The target was a transcriptional regulator from Actinomycetota, possibly a single domain of the protein.

Target sequence: MFDTDQYWVQAAPFRALVARFLDLTGLPWPLIARHAGVPPAVVHRLLYGRDGRAPGRIPSDCARRLLAVDETQLVRLARDRYR

Starting nanobody, numbered sequentially along the chain: DVQLVESGGGVVQPGGSLRLSCVASGYTDAIYEIGWYRQAPGKEREKVAHIDVLGEINYADSAKGRFTISRDESKNTVYLQMNSLRPEDTAAYYCRARHLLTRVDYWGQGTLVTVSS

Folding the sequences together gives this model.
């Protein structure tokens, strides 16, 4: 479905989405990346940029994975970190 | 907030063409759907075309093959190229954007398109 049709999409909405996941849960961004199945470098670049510059685009597969994240499951993951 | 301003409407003869523009301003970073709707007098507003956050384009059946939606991200502008216009395309055309985080719809003021002899 998307394995051979990789393309690049506008990054800004997905930066906003990852920022929301962080704000909602308090989870470290690497756990958000792992949960979404997105390479950590992509998430790091979304949040912090490279050389002080935010990316303009991200791979479509990464975008789809971020859109598929269920916020309820993220909240549950955050709660499970409490002992 | 997001503001949307449409332009490019007018009066054309059947078979003619028009290009509508929608300029978005304000807090646009999290807009994940943007597109065009229309409303003819006495009818309900209906979708014409939109571009989602993945860049995928959807057209209403009435627009397929005649209308083309496109986007210029550097100008925060979305276009609707309308070819082979018909009298039934006569309507007020509205730009609509949906915000990812709030899920709020933003609408422009509309631009009038009249297709008549």
């Amino acid at each position: 479905m998307f394995d051979t049709d990789q393309y690049w999409v506008q990054a800004a909405p997905f930066r906003a989405l990852v920022a929301r996941f962080l704000d909602l849960t308090g989870l470290p961004w690497p756990l958000i990346a792992r949960h979404a199945g997105v390479p950590p470098a992509v998430v790091h670049r979304l949040l912090y940029g490279r050389d002080g510059r935010a990316p303009g685009r991200i791979p479509s597969d990464c975008a789809r994975r971020l859109l598929a994240v269920d916020e309820t499951q993220l909240v549950r993951l955050a709660r499970d970190r409490y002992r | 907030d997001v503001q949307l301003v449409e332009s490019g409407g007018g009066v054309v003869q059947p078979g003619g063409s028009l290009r509508l523009s929608c300029v978005a301003s304000g807090y646009t970073d999290a807009i994940y759907e943007i597109g065009w709707y229309r409303q003819a007098p006495g009818k309900e507003r209906e979708k014409v075309a939109h571009i989602d956050v993945l860049g995928e384009i959807n057209y209403a059946d009435s627009a397929k093959g005649r209308f083309t939606i496109s986007r210029d991200e550097s100008k925060n502008t979305v276009y609707l190229q309308m070819n082979s216009l018909r009298p039934e395309d006569t309507a007020a055309y509205y730009c609509r954007a949906r915000h990812l985080l709030t899920r709020v719809d933003y609408w422009g003021q509309g631009t009038l398109v009249t297709v008549s002899s």

All structures and outcomes below are computed predictions, not measurements, and may not reflect real binding.

## Trial 1

Asp29Tyr/Leu54Trp/Glu56Ile was predicted to weaken the interaction with the target relative to the starting design. The mutations replaced acidic residues in the binder's CDR1 (position 29) and CDR2 (position 56) with uncharged ones and enlarged Leu54, also in CDR2. Neither the starting design nor the variant could be placed reliably on the target, so the loss could not be traced to any contact.

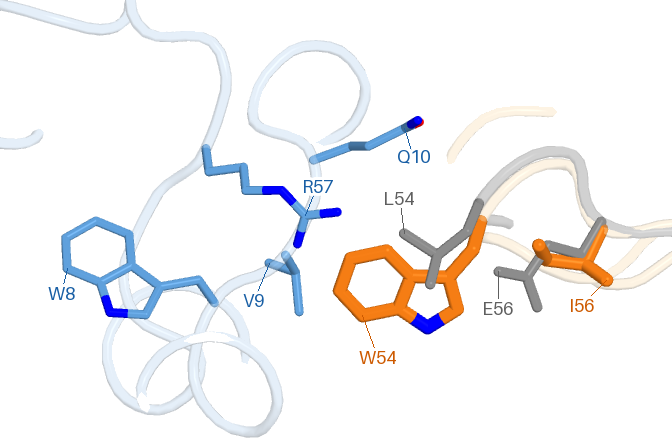
Leu54Trp/Glu56Ile near target Trp8, Val9, Gln10 and Arg57, with the old binder laid onto the new pose; in all close-ups, old side chains are gray, new ones orange and target residues blue. Only one of the repeated predictions is pictured each time, with dashes for its possible hydrogen bonds; a bond that most other predictions lack is treated as absent in the text.

## Trial 2

With Asp29Phe/Val53Leu/Leu54Phe, predicted binding deteriorated versus the running best, still the starting design. The variant put aromatic rings in CDR1 and CDR2 and lengthened the aliphatic side chain at binder position 53. Such groups can help when they find a matching nonpolar surface, but here the binding mode remained uncertain.

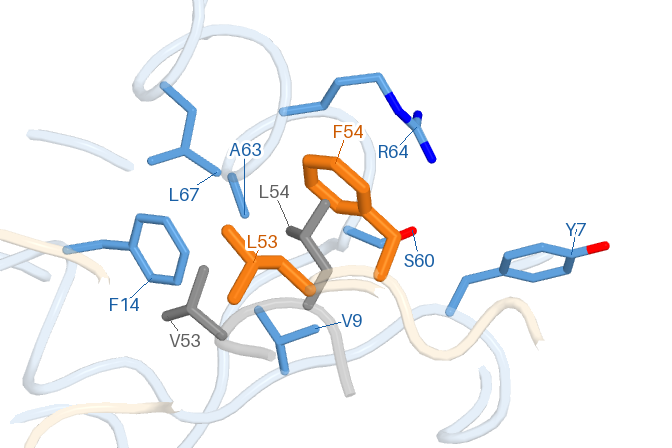
Val53Leu/Leu54Phe with target Tyr7, Val9, Phe14, Ser60, Ala63, Arg64 and Leu67.

## Trial 3

Val53Asp/Leu54Tyr made the nanobody bind worse in the prediction. Adjacent aliphatic residues in CDR2 gave way to a carboxylate and a phenol. Burying an unpaired charge is generally costly, but without a trustworthy model of the complex there was no evidence that this had occurred.

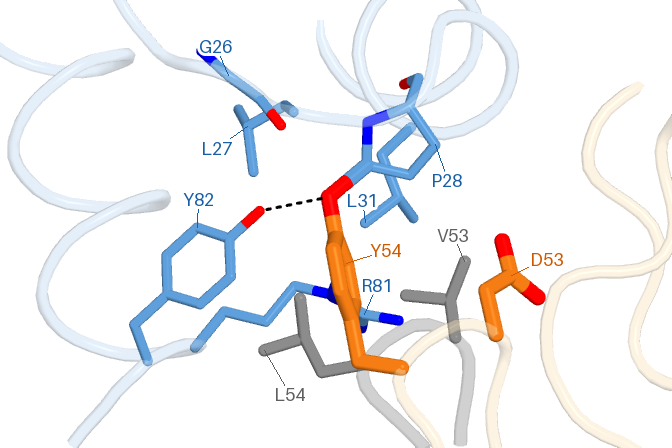
Val53Asp/Leu54Tyr near target Gly26, Leu27, Pro28, Leu31, Arg81 and Tyr82, with the old binder laid onto the new pose.

## Trial 4

Leu100Ile was probably a neutral change for predicted binding. This CDR3 mutation kept the size and hydrophobicity of the side chain and moved its branch point closer to the backbone. The nanobody's placement stayed unresolved, and the starting design was retained.

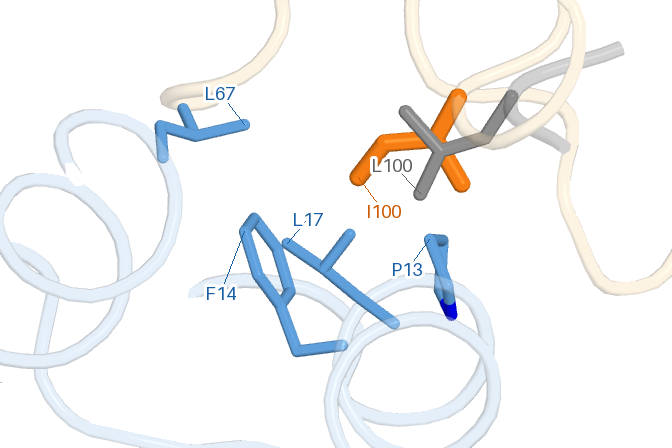
Leu100Ile with target Pro13, Phe14, Leu17 and Leu67.

## Trial 5

The modelled interaction of the Asp29Leu/Glu56Tyr variant lost strength against the running best. As in trial 1, the acidic side chains at these CDR1 and CDR2 positions were exchanged for larger, uncharged ones, this time with binder Leu54 intact. No dependable contacts emerged to explain the result.

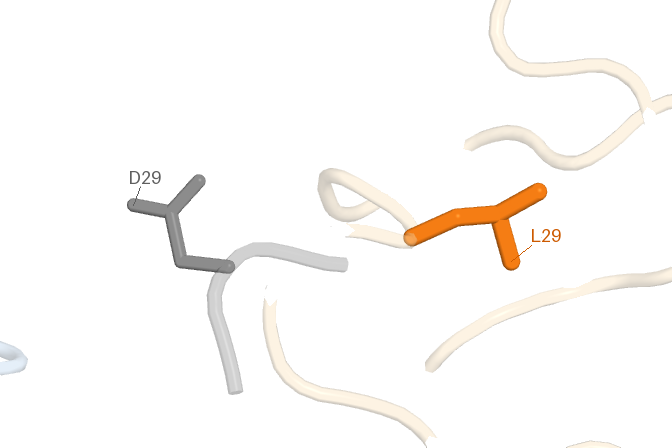
Asp29Leu with the old binder laid onto the new pose and no target residue close enough to be drawn.

## Trial 6

The Val53Trp/Leu54Tyr variant was predicted to bind worse. It shared binder Tyr54 with trial 3 but carried a large indole at position 53 in place of that trial's small acid. Both pairings fared poorly and neither docked convincingly, so the effects of the two positions could not be separated.

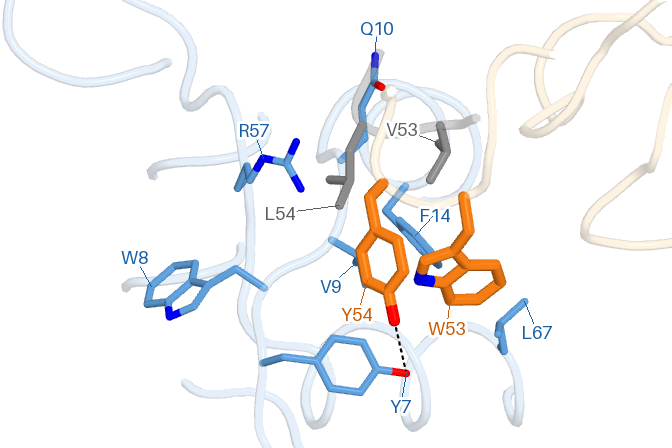
Val53Trp/Leu54Tyr near target Tyr7, Trp8, Val9, Gln10, Phe14, Arg57 and Leu67, with the old binder laid onto the new pose.

## Trial 7

Leu54Arg/Glu56Arg was expected to weaken the interaction. The mutations made CDR2 considerably more positive, replacing a hydrophobic side chain and reversing a charge. The target is rich in arginine, so repulsion was conceivable, but the geometry was too uncertain to support that explanation.

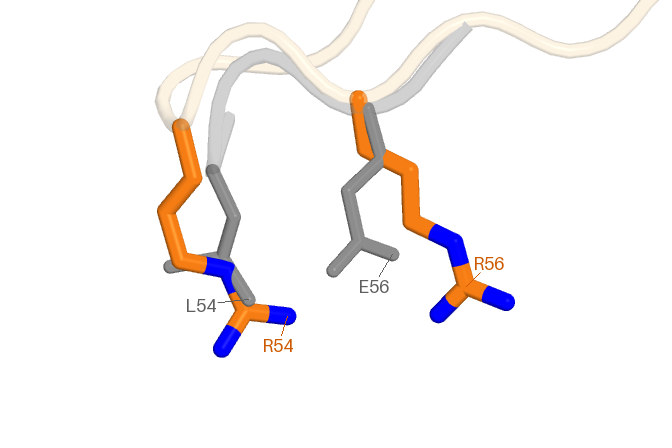
Leu54Arg/Glu56Arg with the old binder laid onto the new pose and no target residue close enough to be drawn.

## Trial 8

With Leu54Trp/Glu56Trp, computed binding deteriorated versus the running best. The tryptophans added a large aromatic surface to CDR2 without giving the nanobody a well-defined site. As in the earlier trials, greater bulk at binder position 54 accompanied a poorer result, although it was never tested alone.

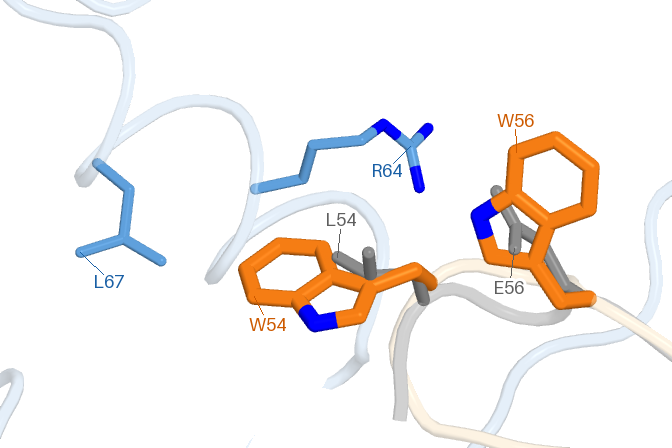
Leu54Trp/Glu56Trp near target Arg64 and Leu67, with the old binder laid onto the new pose.

## Trial 9

Asp29Thr/Ala30Thr/Leu54Pro made the nanobody a poorer binder in the model. The threonines introduced branched, polar side chains into CDR1, while proline restricted the CDR2 backbone and removed an amide hydrogen. The complex was again ill defined, leaving the cause unknown, and the starting design remained the running best.

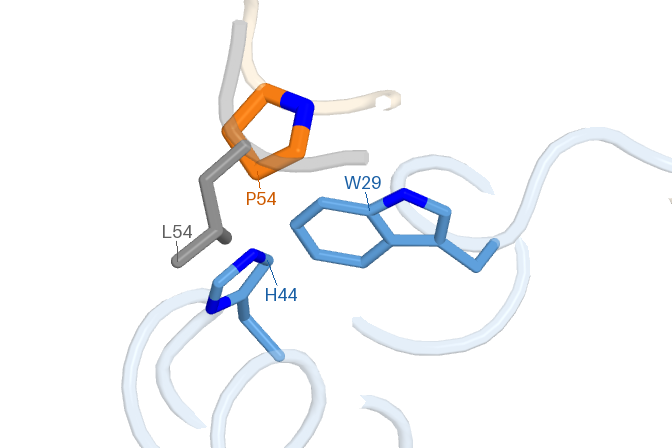
Leu54Pro near target Trp29 and His44, with the old binder laid onto the new pose.

## Trial 10

Glu56Arg/Leu101Ile gave what was predicted to be a better binder. Where the starting design had no reliable placement, the variant's contacts could now be described. Binder Ile101, in CDR3, rested against Ala16, Leu17 and Arg20 on a target helix. A branched hydrocarbon plausibly suited this surface, since the aliphatic stem of arginine can extend the nonpolar patch formed by alanine and leucine.

Binder Arg56, in CDR2, made no consistent contact with the target. This suggested a direct role for Ile101, but the mutations were not separated, and an indirect effect of the charge reversal remained possible. Both were carried forward in the new running best.

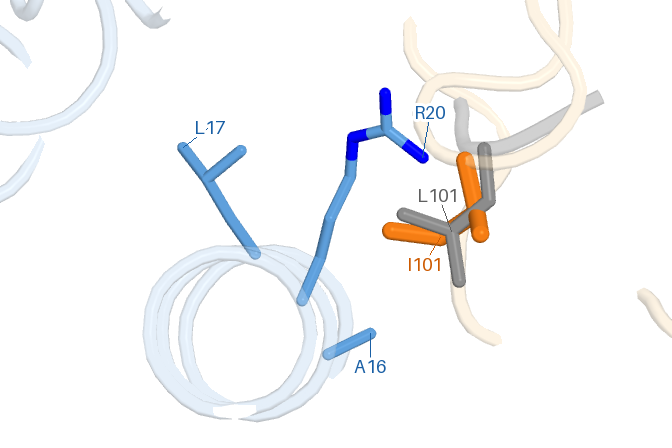
Leu101Ile with target Ala16, Leu17 and Arg20.

## Trial 11

The predicted interaction of the Leu100Tyr variant lost strength against the running best. Binder Leu100 had nestled against Pro13, Leu17 and Leu67, a nonpolar group of helical target residues. With tyrosine in its place, the nanobody could no longer be positioned with confidence. Because this was a single mutation, the loss could be assigned to position 100, where a long, flat ring with a polar tip probably fitted less well than a compact aliphatic side chain.

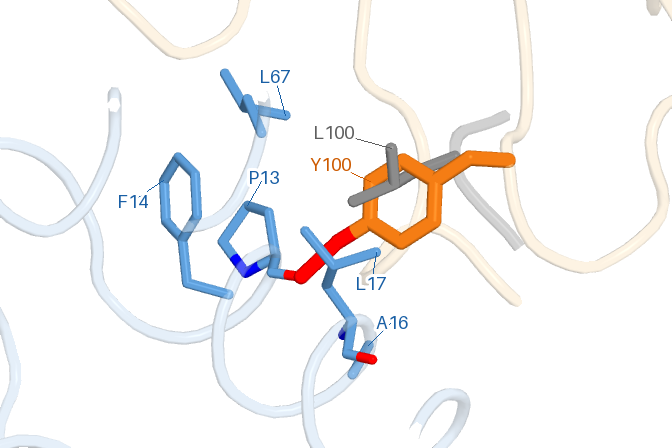
Leu100Tyr with target Pro13, Phe14, Ala16, Leu17 and Leu67.

## Trial 12

The Tyr32Arg/Arg56Glu/Ile101Leu variant was predicted to bind far worse than the running best. It reversed both mutations from trial 10 and put a charged residue at CDR1 position 32. Beforehand, binder Tyr32 had lain against target Leu67 and binder Ile101 against Ala16, Leu17 and Arg20, while Arg56 had no stable partner. Afterward, no reliable binding mode remained.

The reversions alone might have accounted for this, as the starting design had been similarly unresolved. A charge near target Leu67 may have added a penalty, but its share could not be determined.

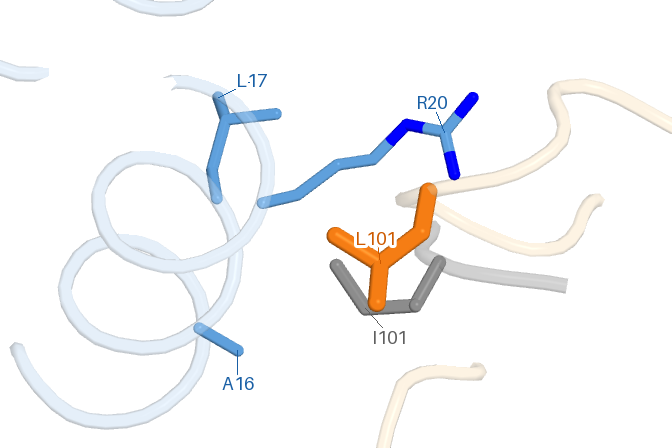
Ile101Leu with target Ala16, Leu17 and Arg20.

## Trial 13

Gly55Ile was predicted to strengthen the interaction greatly. Binder Gly55, in CDR2, had no side chain and made no persistent contact. Isoleucine reached target Tyr7, in a loop, and Val9, in the adjoining strand.

The aromatic ring and valine methyl groups were natural partners for a branched hydrocarbon, and the gain probably came from burying these surfaces together. Replacing glycine may also have stiffened the binder loop. The improvement belonged to this mutation alone, and the variant became the running best.

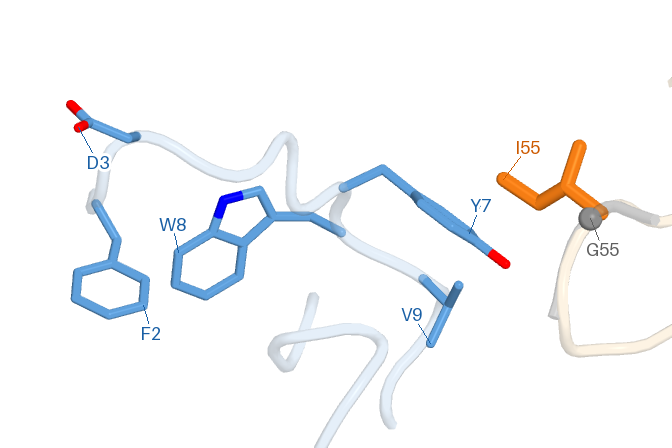
Gly55Ile with target Phe2, Asp3, Tyr7, Trp8 and Val9.

## Trial 14

With Tyr32Trp/Leu100Asn, predicted binding deteriorated sharply versus the running best. Binder Trp32 preserved the contact that tyrosine had made with target Leu67. Binder Asn100, however, did not maintain leucine's packing against Pro13, Leu17 and Leu67, and its neighbor Ile101 also lost touch with target Leu17.

Asparagine is close to leucine in size, but its amide would find few hydrogen-bond partners on this nonpolar patch. Position 100 was therefore the likelier source of the loss, consistent with trial 11, although a contribution from the larger ring at position 32 could not be excluded.

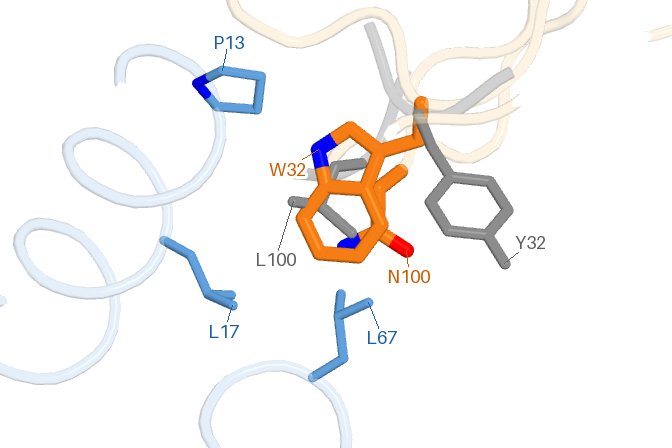
Tyr32Trp/Leu100Asn with target Pro13, Leu17 and Leu67.

## Trial 15

Asp29Asn made no appreciable difference to predicted binding. Binder Asp29, in CDR1, had sat against target Ala12, whereas asparagine only grazed Ala12 and Pro13. The mutation removed a charge while preserving shape, and the result suggested that neither the charge nor the closer contact mattered much. The design from trial 13 remained the running best.

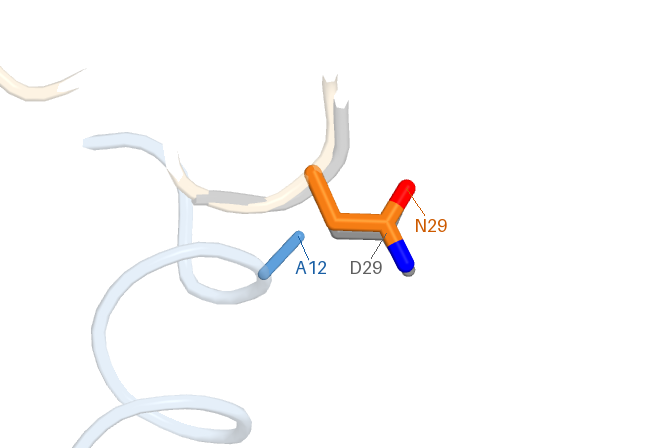
Asp29Asn with target Ala12.

## Trial 16

Asp29Asn/Tyr32Gly/Arg103Lys yielded a better binder according to the prediction. Binder Asn29 again only brushed target Ala12 and Pro13, and Gly32 gave up tyrosine's contact with target Leu67. In CDR3, Lys103 did not retain the marginal contact of Arg103 with target Glu71. Binder Leu100 also lost its packing against target Leu17.

These changes were mostly losses and did not explain the gain. Asp29Asn had been neutral alone, which pointed to one of the other mutations or to the combination. Removing the tyrosine ring may have let the loops settle differently, but this was not tested separately. All three mutations were carried forward.

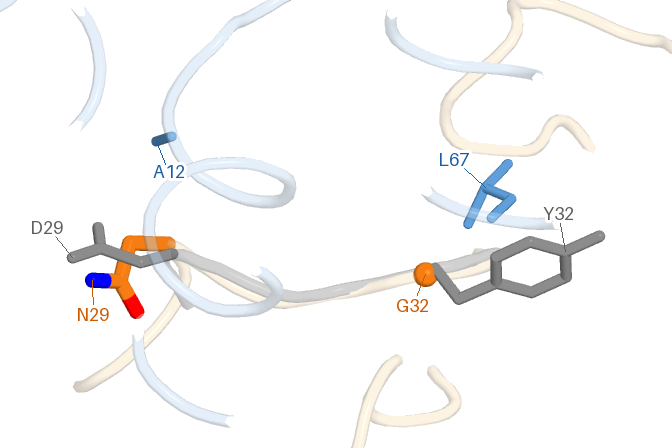
Asp29Asn/Tyr32Gly with target Ala12 and Leu67.

## The resulting design

The overall best design came from trial 16 and differed from the start by Asp29Asn/Tyr32Gly/Gly55Ile/Glu56Arg/Leu101Ile/Arg103Lys. It was predicted to bind far better than the starting nanobody, with a confidently modelled interface.

Final sequence: DVQLVESGGGVVQPGGSLRLSCVASGYTNAIGEIGWYRQAPGKEREKVAHIDVLIRINYADSAKGRFTISRDESKNTVYLQMNSLRPEDTAAYYCRARHLITKVDYWGQGTLVTVSS

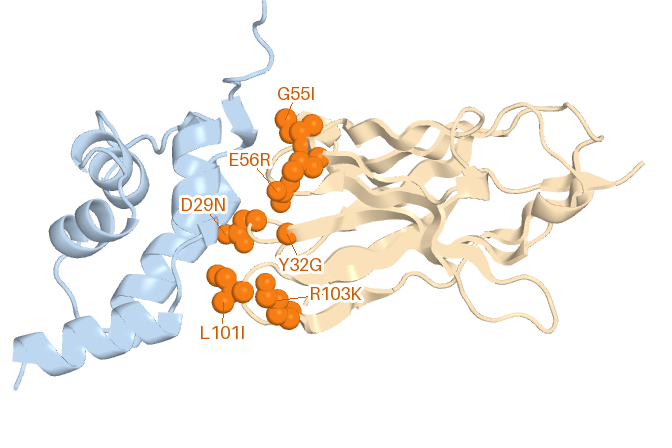
The whole final complex, with the target in pale blue, the binder in pale orange and side chains that differ from the start as orange spheres.

## What the predictions favored

The predictions favored aliphatic side chains in CDR2 and CDR3, set against a largely nonpolar target surface. In CDR2, binder Val53 contacted target Pro13, Phe14 and Leu67. Binder Leu54 lay against Ala63, Arg64 and Leu67 and formed a backbone hydrogen bond to Tyr7. Binder Ile55, the clearest single gain, covered Tyr7 and Val9.

In CDR3, binder Leu100 met target Pro13 and Leu67, and binder Ile101 met Ala16, Leu17 and Arg20. Outside the CDRs, the binder's framework residue Glu73 packed against target Gln10 and formed a salt bridge with Arg57. This suggested that an acid suited the position, although it was never varied.

The predictions disfavored tyrosine at binder position 100 and, less directly, asparagine there. Every variant that replaced Val53 or Leu54 also fared worse, but that evidence came from combined mutations in poorly defined complexes. Binder positions 29, 32, 56 and 103 made little or no final contact, and an aromatic ring at position 32 was dispensable. The favored binder thus kept compact hydrophobic residues at positions 53, 54, 55, 100 and 101, with a carboxylate facing target Arg57.